Researcher: The target is a DUF2796 domain-containing protein from the Solemya velum gill symbiont: MTLLFSSLLIYPIQILASEHEHDHEHHAAHVHGEAQLLIAVDSHHLDIEFSSPAMNLVGFEYQPQNNSQLEAVKSAIDILNQPDQLFILPIDAECEALSLNVESPFSGHEEHAHGEETHSDFAAHYHFQCANMSQLKRIEINIFKQFPATDVIEVQSISRQGQQKRDLTPEHNSVEL

The starting design is a 63-residue minibinder: MRSRAARRRFLRRRRFFRRVFRILREKYPRREAKRRARRFFKGKYDDEEEELMEEFLDEFEDD

In silico complex, binder last:
């Protein structure tokens, strides 16, 4: 268990590899330049959840304050609504996107409650159905090209064969399934 | 009470949670599948979303 956050100066000499364990920390989840993918595959369906700090996608994390920033948010949402530009699936798997949902941290309606942002992350959810699932052996992740401020994507996938976790980079952007 | 925003995010992710759990149930009994699902999602959502996911997994009934 992590105890005290890594802020302990008691470990200046060591690499904190020790607890790269996994855990966590929430980390994890909000480090500029890093994003996450969760992938679940069964005999007929491929589900993908993507999340990223807004900084990676639009270059800021506060409510847009001018037209240039508003256009950046609109552009990010438009790109996220085009899963075929983000996830290159083998043609022979014959996958079709059945539904998707994109959540912006700057949406007024869904988070209007207090006028305060509770997150500064974009999230997107994709559901595909594939007629030839055995041909879905890998997915090429094109997110780095669409959002170049993204340096690393942590992918965690689960299928009948088990679970995998690995980091992708622009140079190594394929997920084996 | 949990925020309205967290509740909406969870509702949109509920299909994914169900999918993961059903994949695990193909190999494991219900209790073990729940434990493995919790491990899969550990640290992936904020605290409010994790609480909602736990409630969903506790309500999930398999046959």
């Amino acid at each position: 268990m992590t105890l005290l956050f890594s802020s302990l100066l008691i470990y200046p000499i060591q690499i904190l590899a020790s607890e790269h364990e996994h855990d966590h920390e929430h980390h994890a989840a909000h480090v500029h330049g890093e994003a996450q993918l969760l992938i679940a595959v069964d005999s007929h369906h491929l589900d993908i959840e993507f999340s990223s700090p807004a900084m990676n996608l639009v270059g800021f994390e506060y409510q847009p304050q001018n037209n240039s920033q508003l256009e950046a948010v609109k552009s990010a949402i438009d790109i996220l609504n085009q899963p075929d530009q983000l996830f290159i699936l083998p043609i022979d798997a014959e996958c079709e996107a059945l539904s998707l949902n994109v959540e912006s941290p700057f949406s007024g309606h869904e988070e209007h409650a207090h006028g305060e942002e509770t997150h500064s992350d974009f999230a997107a959810h994709y559901h595909f159905q594939c007629a030839n699932m055995s041909q879905l052996k890998r997915i090429e992740i094109n997110i780095f090209k669409q959002f170049p401020a993204t340096d690393v994507i942590e992918v965690q996938s689960i299928s009948r064969q088990g679970q995998q976790k690995r980091d992708l980079t622009p140079e190594h952007n394929s997920v084996e399934l | 009470m949990r925020s309205r925003a967290a509740r909406r995010r969870f509702l949109r992710r509920r299909r994914f949670f169900r999918r993961v759990f059903r994949i695990l149930r193909e190999k494991y009994p219900r209790r073990e599948a729940k434990r493995r699902a919790r491990r899969f999602f550990k640290g992936k959502y904020d605290d409010e979303e994790e609480e909602l996911m736990e409630e969903f997994l506790d309500e999930f009934e398999d046959d």

How does it sit?

Modeller: Every structure and binding effect here is a computer prediction, not a measurement. The binder's first helix lies across the target's strands. Its F16 rests on target L38, I39, A40, D47, I48 and E49, while its V20, I23 and L24 gather around target I158. Binder R12 forms a salt bridge with target E103, and R19 with target D42 and D47. From the second helix and following loop, F40, F41 and K44 cover target L38. This design is our first reference.

Researcher: Would R13S+E26G+F40W+D46S hurt how this binder sticks to the target?

Modeller: No, it should help, actually. S13 hydrogen-bonds to target E49 and H125, where arginine only packed, and binder R9 now pairs with E49. The larger W40 keeps phenylalanine's contacts and adds target S157. G26 gives up a salt bridge to target R160, binder R19 loses its bridge to D42, and position 46 stays unengaged. No single swap can take the credit, but this becomes the reference.

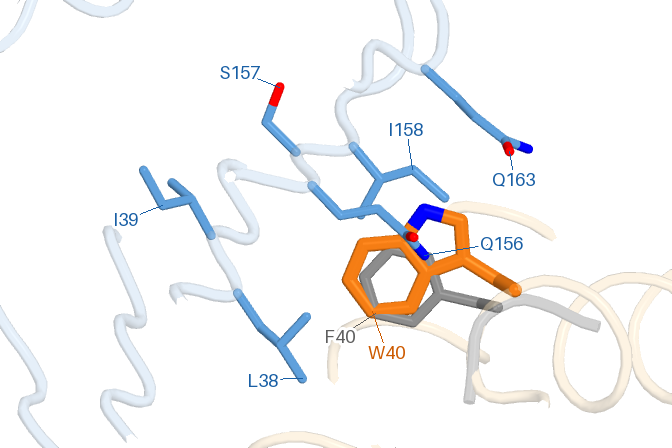
F40W beside target L38, Q156, S157 and I158, with the old side chain gray, the new one orange and target residues blue. Only one of the repeated predictions is pictured each time, with dashes for its possible hydrogen bonds; a bond that most other predictions lack is treated as absent in the text.

Researcher: How would you describe the impact of R9K+R12L+I23M+D47E on binding?

Modeller: Strongly negative, most likely. K9 lacks arginine's salt bridge to target E49. L12 still packs, but cannot pair with target E103 or hydrogen-bond to N101. M23 trades target R160 for V41, and binder position 47 makes no lasting contact either way. Losing charge pairs on this acidic surface is a plausible cause.

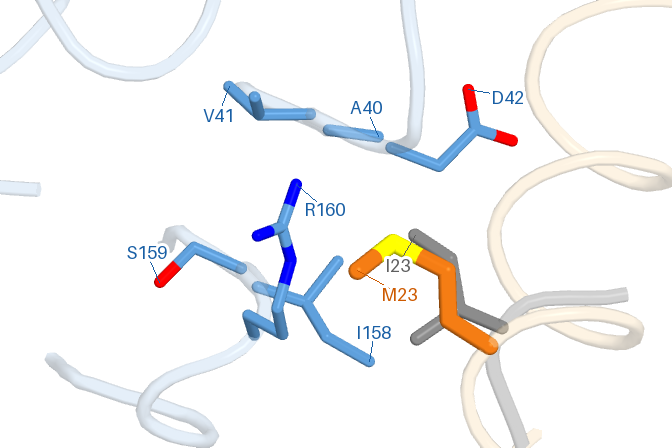
I23M near target V41, D42, I158 and R160.

Researcher: Does the S13N+F16L+R19M+L24M variant bind more tightly than the reference?

Modeller: No, far less tightly, by prediction. It has no reliable placement, so I can only say what is at risk: S13's hydrogen bonds, F16's broad packing, R19's salt bridge to target D47 and L24's contact with target I158.

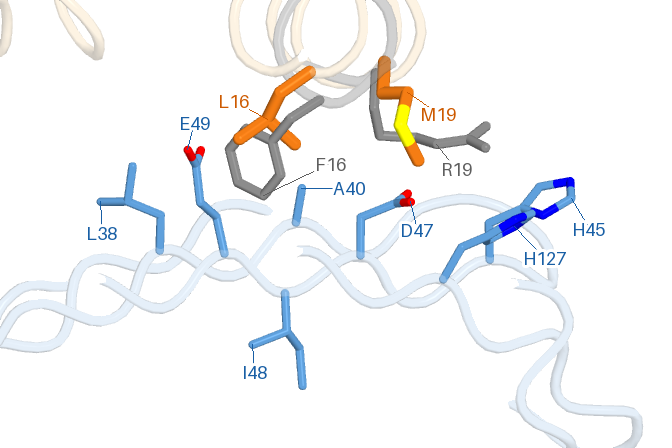
F16L and R19M, overlaid on the reference pose, near target L38, A40, H45 and D47.

Researcher: Does S13M+F16L+I23V help or hurt?

Modeller: It's predicted to hurt. M13 touches target E49 without serine's hydrogen bonds. L16 reaches only target L38 and D47, and the shorter V23 loses target R160. The binder shifts, and its Y45 lets go of E49. Leucine seems too small to cover what the flat phenyl ring does, though the other swaps may contribute.

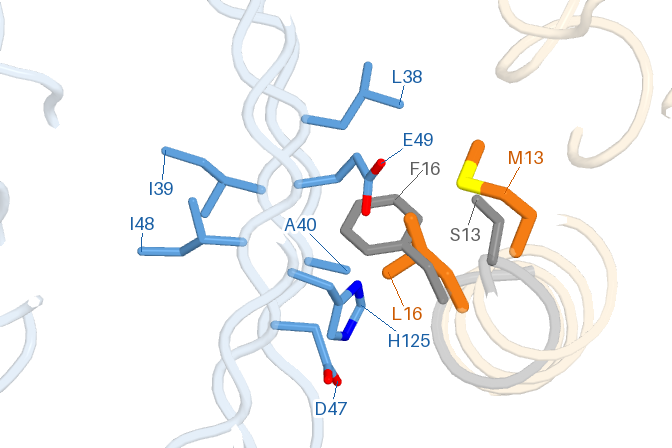
F16L and S13M among target L38, D47, E49 and H125.

Researcher: Would R15G+F16H+G26A+W40L weaken binding?

Modeller: Yes, it's predicted to hurt badly, and where the binder sits becomes uncertain. G26 only grazed the target, but R15 lay against target H127, and F16 and W40 both covered target L38. Making one ring polar and removing the other probably strips much of the hydrophobic contact.

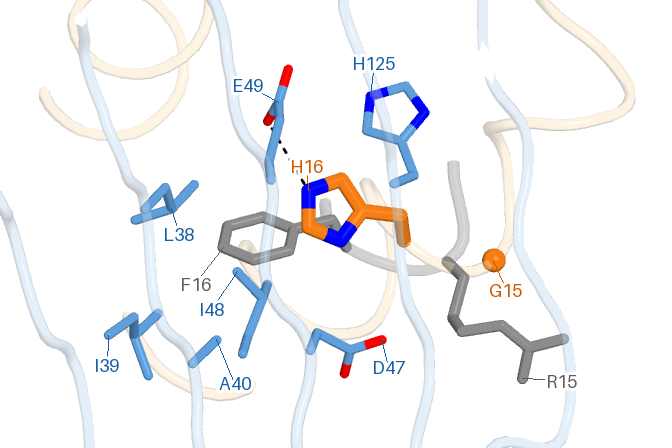
F16H and R15G near target L38, A40, D47 and E49.

Researcher: What impact do you expect from S13H+R22Q+I23Y+S46Q?

Modeller: A very negative one. The binder adopts another pose. H13 bonds to target D42 and R160 instead of E49 and H125, and Y23 moves from the target's I158 patch to L38 and Q156. Q22 and Q46 hold nothing. The bigger side chains at 13 and 23 may not fit the original arrangement.

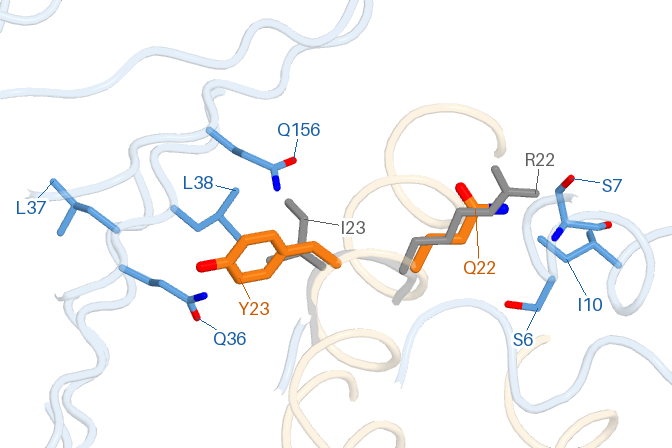
I23Y and R22Q, with the old binder overlaid on the new pose, near target Q36, L38 and Q156.

Researcher: Does S13L+R19L+S46Y bind more tightly than the reference?

Modeller: No, it should bind much less tightly, and no dependable pose emerges. Leucine can supply neither S13's hydrogen bonds nor R19's charge pairing with target D47, which suggests these sites need polar groups. S46 had no stable contact to lose.

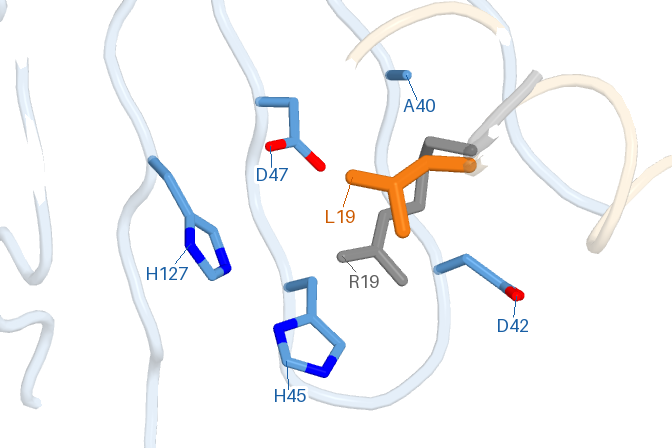
R19L, overlaid on the reference pose, near target D42, H45 and D47.

Researcher: Does R8E+G43A+S46Q+D47G help or hurt?

Modeller: It hurts a lot in the prediction. R8 paired with target E110; glutamate loses that and brings negative charge toward an acidic region. A43 loses glycine's faint touch on target A28 and A29, while Q46 and G47 make no lasting contacts. The binder shifts, breaking its R9 bridge to target E49 and its S13 bond to H125. Exchanging glycines might also reshape the binder's loop.

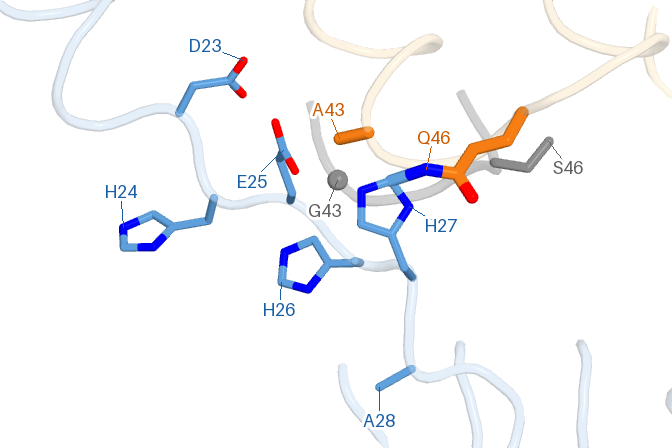
G43A and S46Q near the target stretch from D23 to A28.

Researcher: Would S13R+W40F+S46D hurt binding?

Modeller: Yes, it's expected to hurt. These restore starting residues while keeping G26. R13 packs on target E49 and H125 without serine's hydrogen bonds, F40 loses target S157 and Q163, and D46 just brushes target H119. Binder R9 also leaves E49. So E26G alone does not appear to account for the earlier gain.

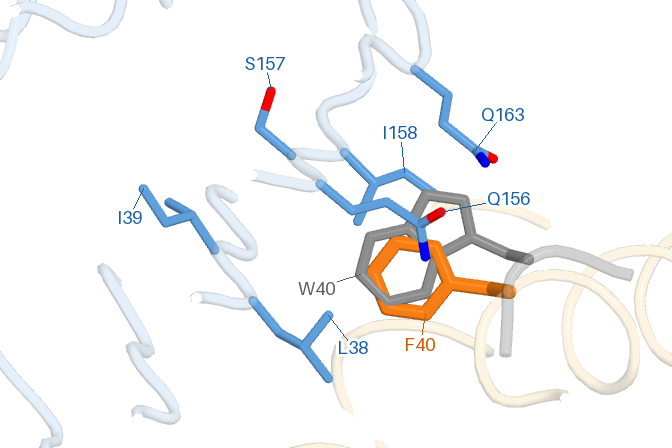
W40F beside target L38, Q156, S157 and Q163.

Researcher: How would you describe the effect of V20M+L24K+Y45F+D47E?

Modeller: Severely negative, most likely, with no trustworthy pose. V20 and L24 both pressed on target I158, a hydrophobic spot that a charged lysine should suit poorly. F45 also lacks the hydroxyl that can bond to target E49. Binder D47 had no firm contact.

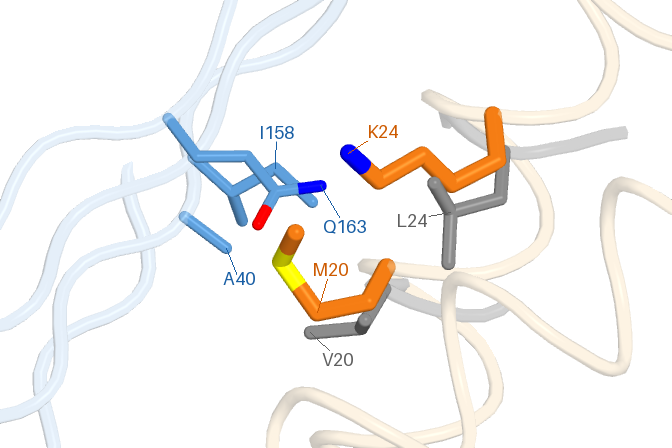
L24K and V20M, overlaid on the reference pose, near target A40, I158 and Q163.

Researcher: Is F16M+R19K+K44W+Y45F a tighter binder than the reference?

Modeller: No, it's modelled as far weaker, and its position is unresolved. It removes F16's ring, Y45's hydroxyl and K44's charge, which paired with target E154. K19 stays positive but lacks arginine's broad hydrogen-bonding tip. I can't separate those losses.

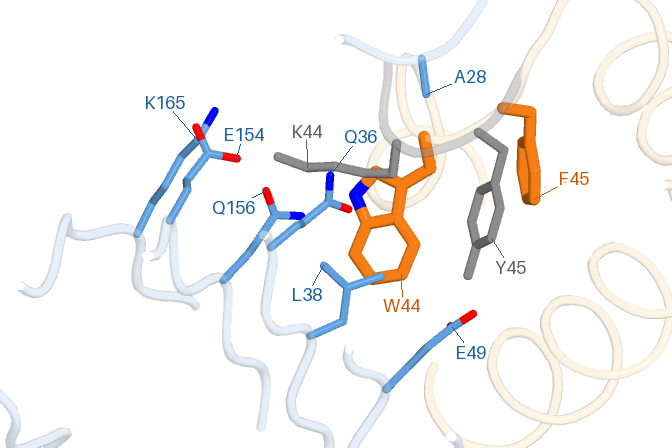
K44W and Y45F, overlaid on the reference pose, near target L38, E49 and E154.

Researcher: Does A5R+F17Q+E50M help or hurt?

Modeller: It's predicted to help. A5 had no stable contact, whereas the long R5 lies against target P105 and hydrogen-bonds to the backbone of target D121. Binder R19 gains target A40, although R9 loses E49 and A123. Positions 17 and 50 stay off the interface. R5's added reach is a plausible explanation, though it isn't isolated. This is now the reference.

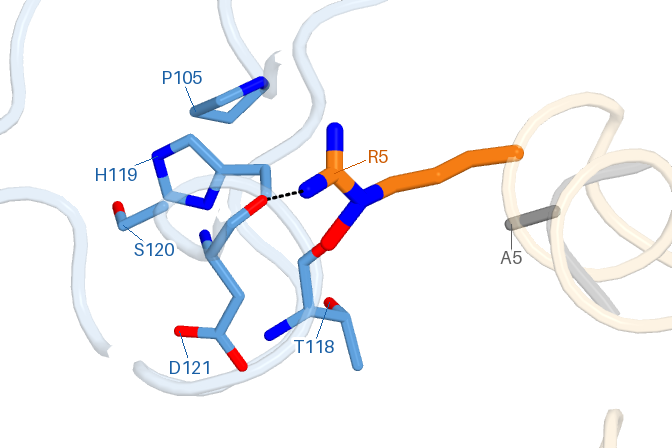
A5R near target P105, S120 and D121.

Researcher: Would R5A+R8A+S13R+W40F hurt how the binder holds on?

Modeller: Yes, that's the prediction. The alanines lose R5's hold on target P105 and D121 and R8's salt bridges to target E103 and E110. R13 gives up serine's hydrogen bonds, F40 covers less than tryptophan, and the pose shifts. The binder probably loses grip in several places at once.

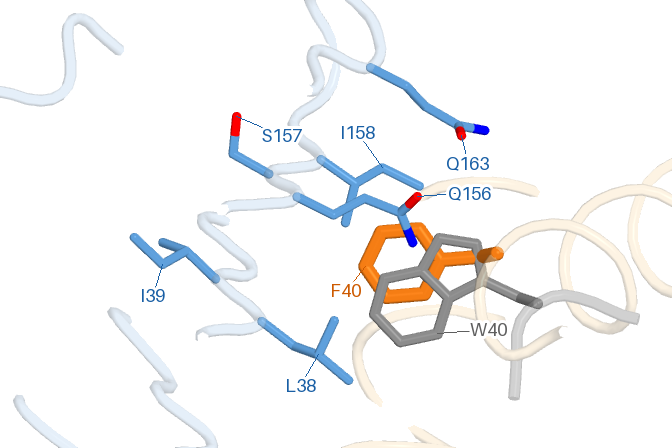
W40F near target L38, S157, I158 and Q163.

Researcher: How would you describe the impact of F16Y+K27R+E54I+E55I?

Modeller: Very negative, most likely. Y16 gains a hydrogen bond to the backbone of target I39 but loses I48 and E49, and binder W40 comes off target L38. R27 loses lysine's bond to the backbone of target R160. The isoleucines don't engage the target. Even an added hydroxyl may disturb the fit at 16, though it doesn't come alone.

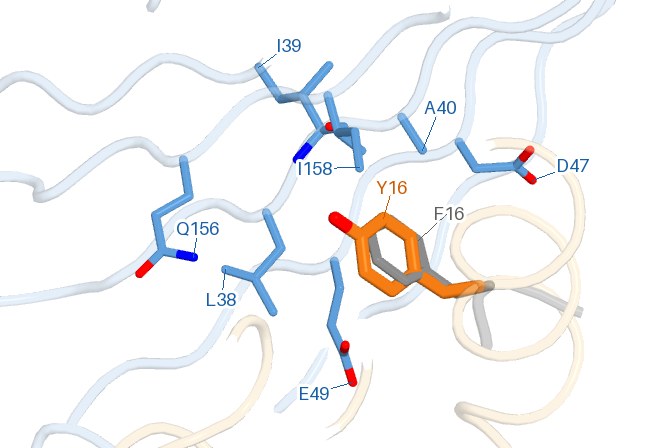
F16Y among target L38, I39, A40 and E49.

Researcher: Does the R2L+R9M+F16T variant bind more tightly than the reference?

Modeller: No, much less tightly, as computed. Position 2 is unengaged and position 9 only skims the target, before and after. T16 hydrogen-bonds to target E49 and H125 but abandons the ring's packing across L38, I39 and A40. That points to position 16, where new polar bonds seem a poor substitute for buried surface.

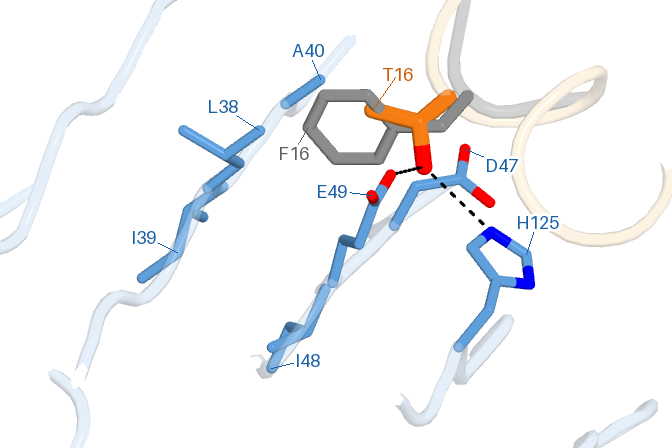
F16T near target L38, A40, E49 and H125.

Researcher: Does R15Y+K44E+D47S help or hurt?

Modeller: It should hurt considerably. Y15 adds packing on target D47 and a hydrogen bond to H127. E44 now pairs with target K165 but faces the like charge of E154, lysine's former partner. S47 loses faint contacts with target D23 and H27. The binder shifts and its R5 releases target D121. The charge reversal may matter, but these mixed changes don't clearly explain so large a drop.

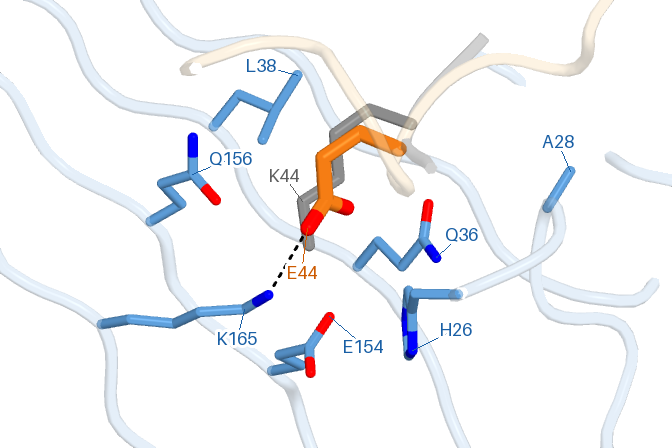
K44E near target L38, E154 and K165.

Researcher: Would S13V+R19G+E51V hurt binding?

Modeller: Yes, it's predicted to hurt greatly. V13 loses serine's bonds to target E49 and H125. G19 has no side chain to replace arginine's contacts with target A40, H45 and D47, and position 51 remains uninvolved. The binder settles into a different pose, perhaps because those polar anchors keep its helix in register.

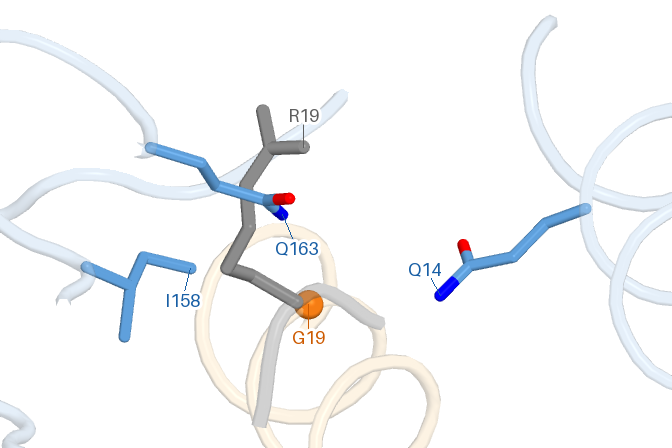
R19G, with the old binder overlaid on the new pose, near target Q14, I158 and Q163.

Researcher: Which design comes out best overall?

Modeller: The one combining R13S+E26G+F40W+D46S with A5R+F17Q+E50M. It has a confidently modelled interface and is predicted to bind far better than the start: MRSRRARRRFLRSRRFQRRVFRILRGKYPRREAKRRARRWFKGKYSDEEMELMEEFLDEFEDD

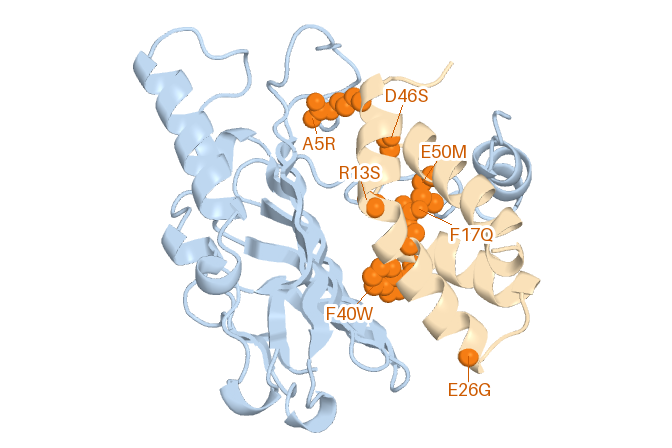
The final complex, with the target pale blue, the binder pale orange and side chains that differ from the start as orange spheres.

Researcher: So what does this target want from a binder?

Modeller: The predictions favor a hydrophobic center bordered by positive and hydrogen-bonding groups. In the center, that means binder F16 over target L38 to A40, aliphatic V20, I23 and L24 around target I158, and the broad W40 spanning L38 and Q156 to I158, with F41 alongside.

Around it, they favor binder R8 and R12 at target E103 and E110, R19 at target D47, and K44 at target E154. Binder R5 and K27 reach the target backbone at D121 and R160. The small, polar S13 bonds to target E49 and H125, and Y45 also bonds to E49.

They argue against replacing F16, enlarging S13, removing or reversing those positive charges, and putting charge against target I158. Since the swaps always come in groups, each preference is an inference, best supported at binder positions 13, 16 and 19, where every design carrying one of several replacements is predicted to fall behind its reference.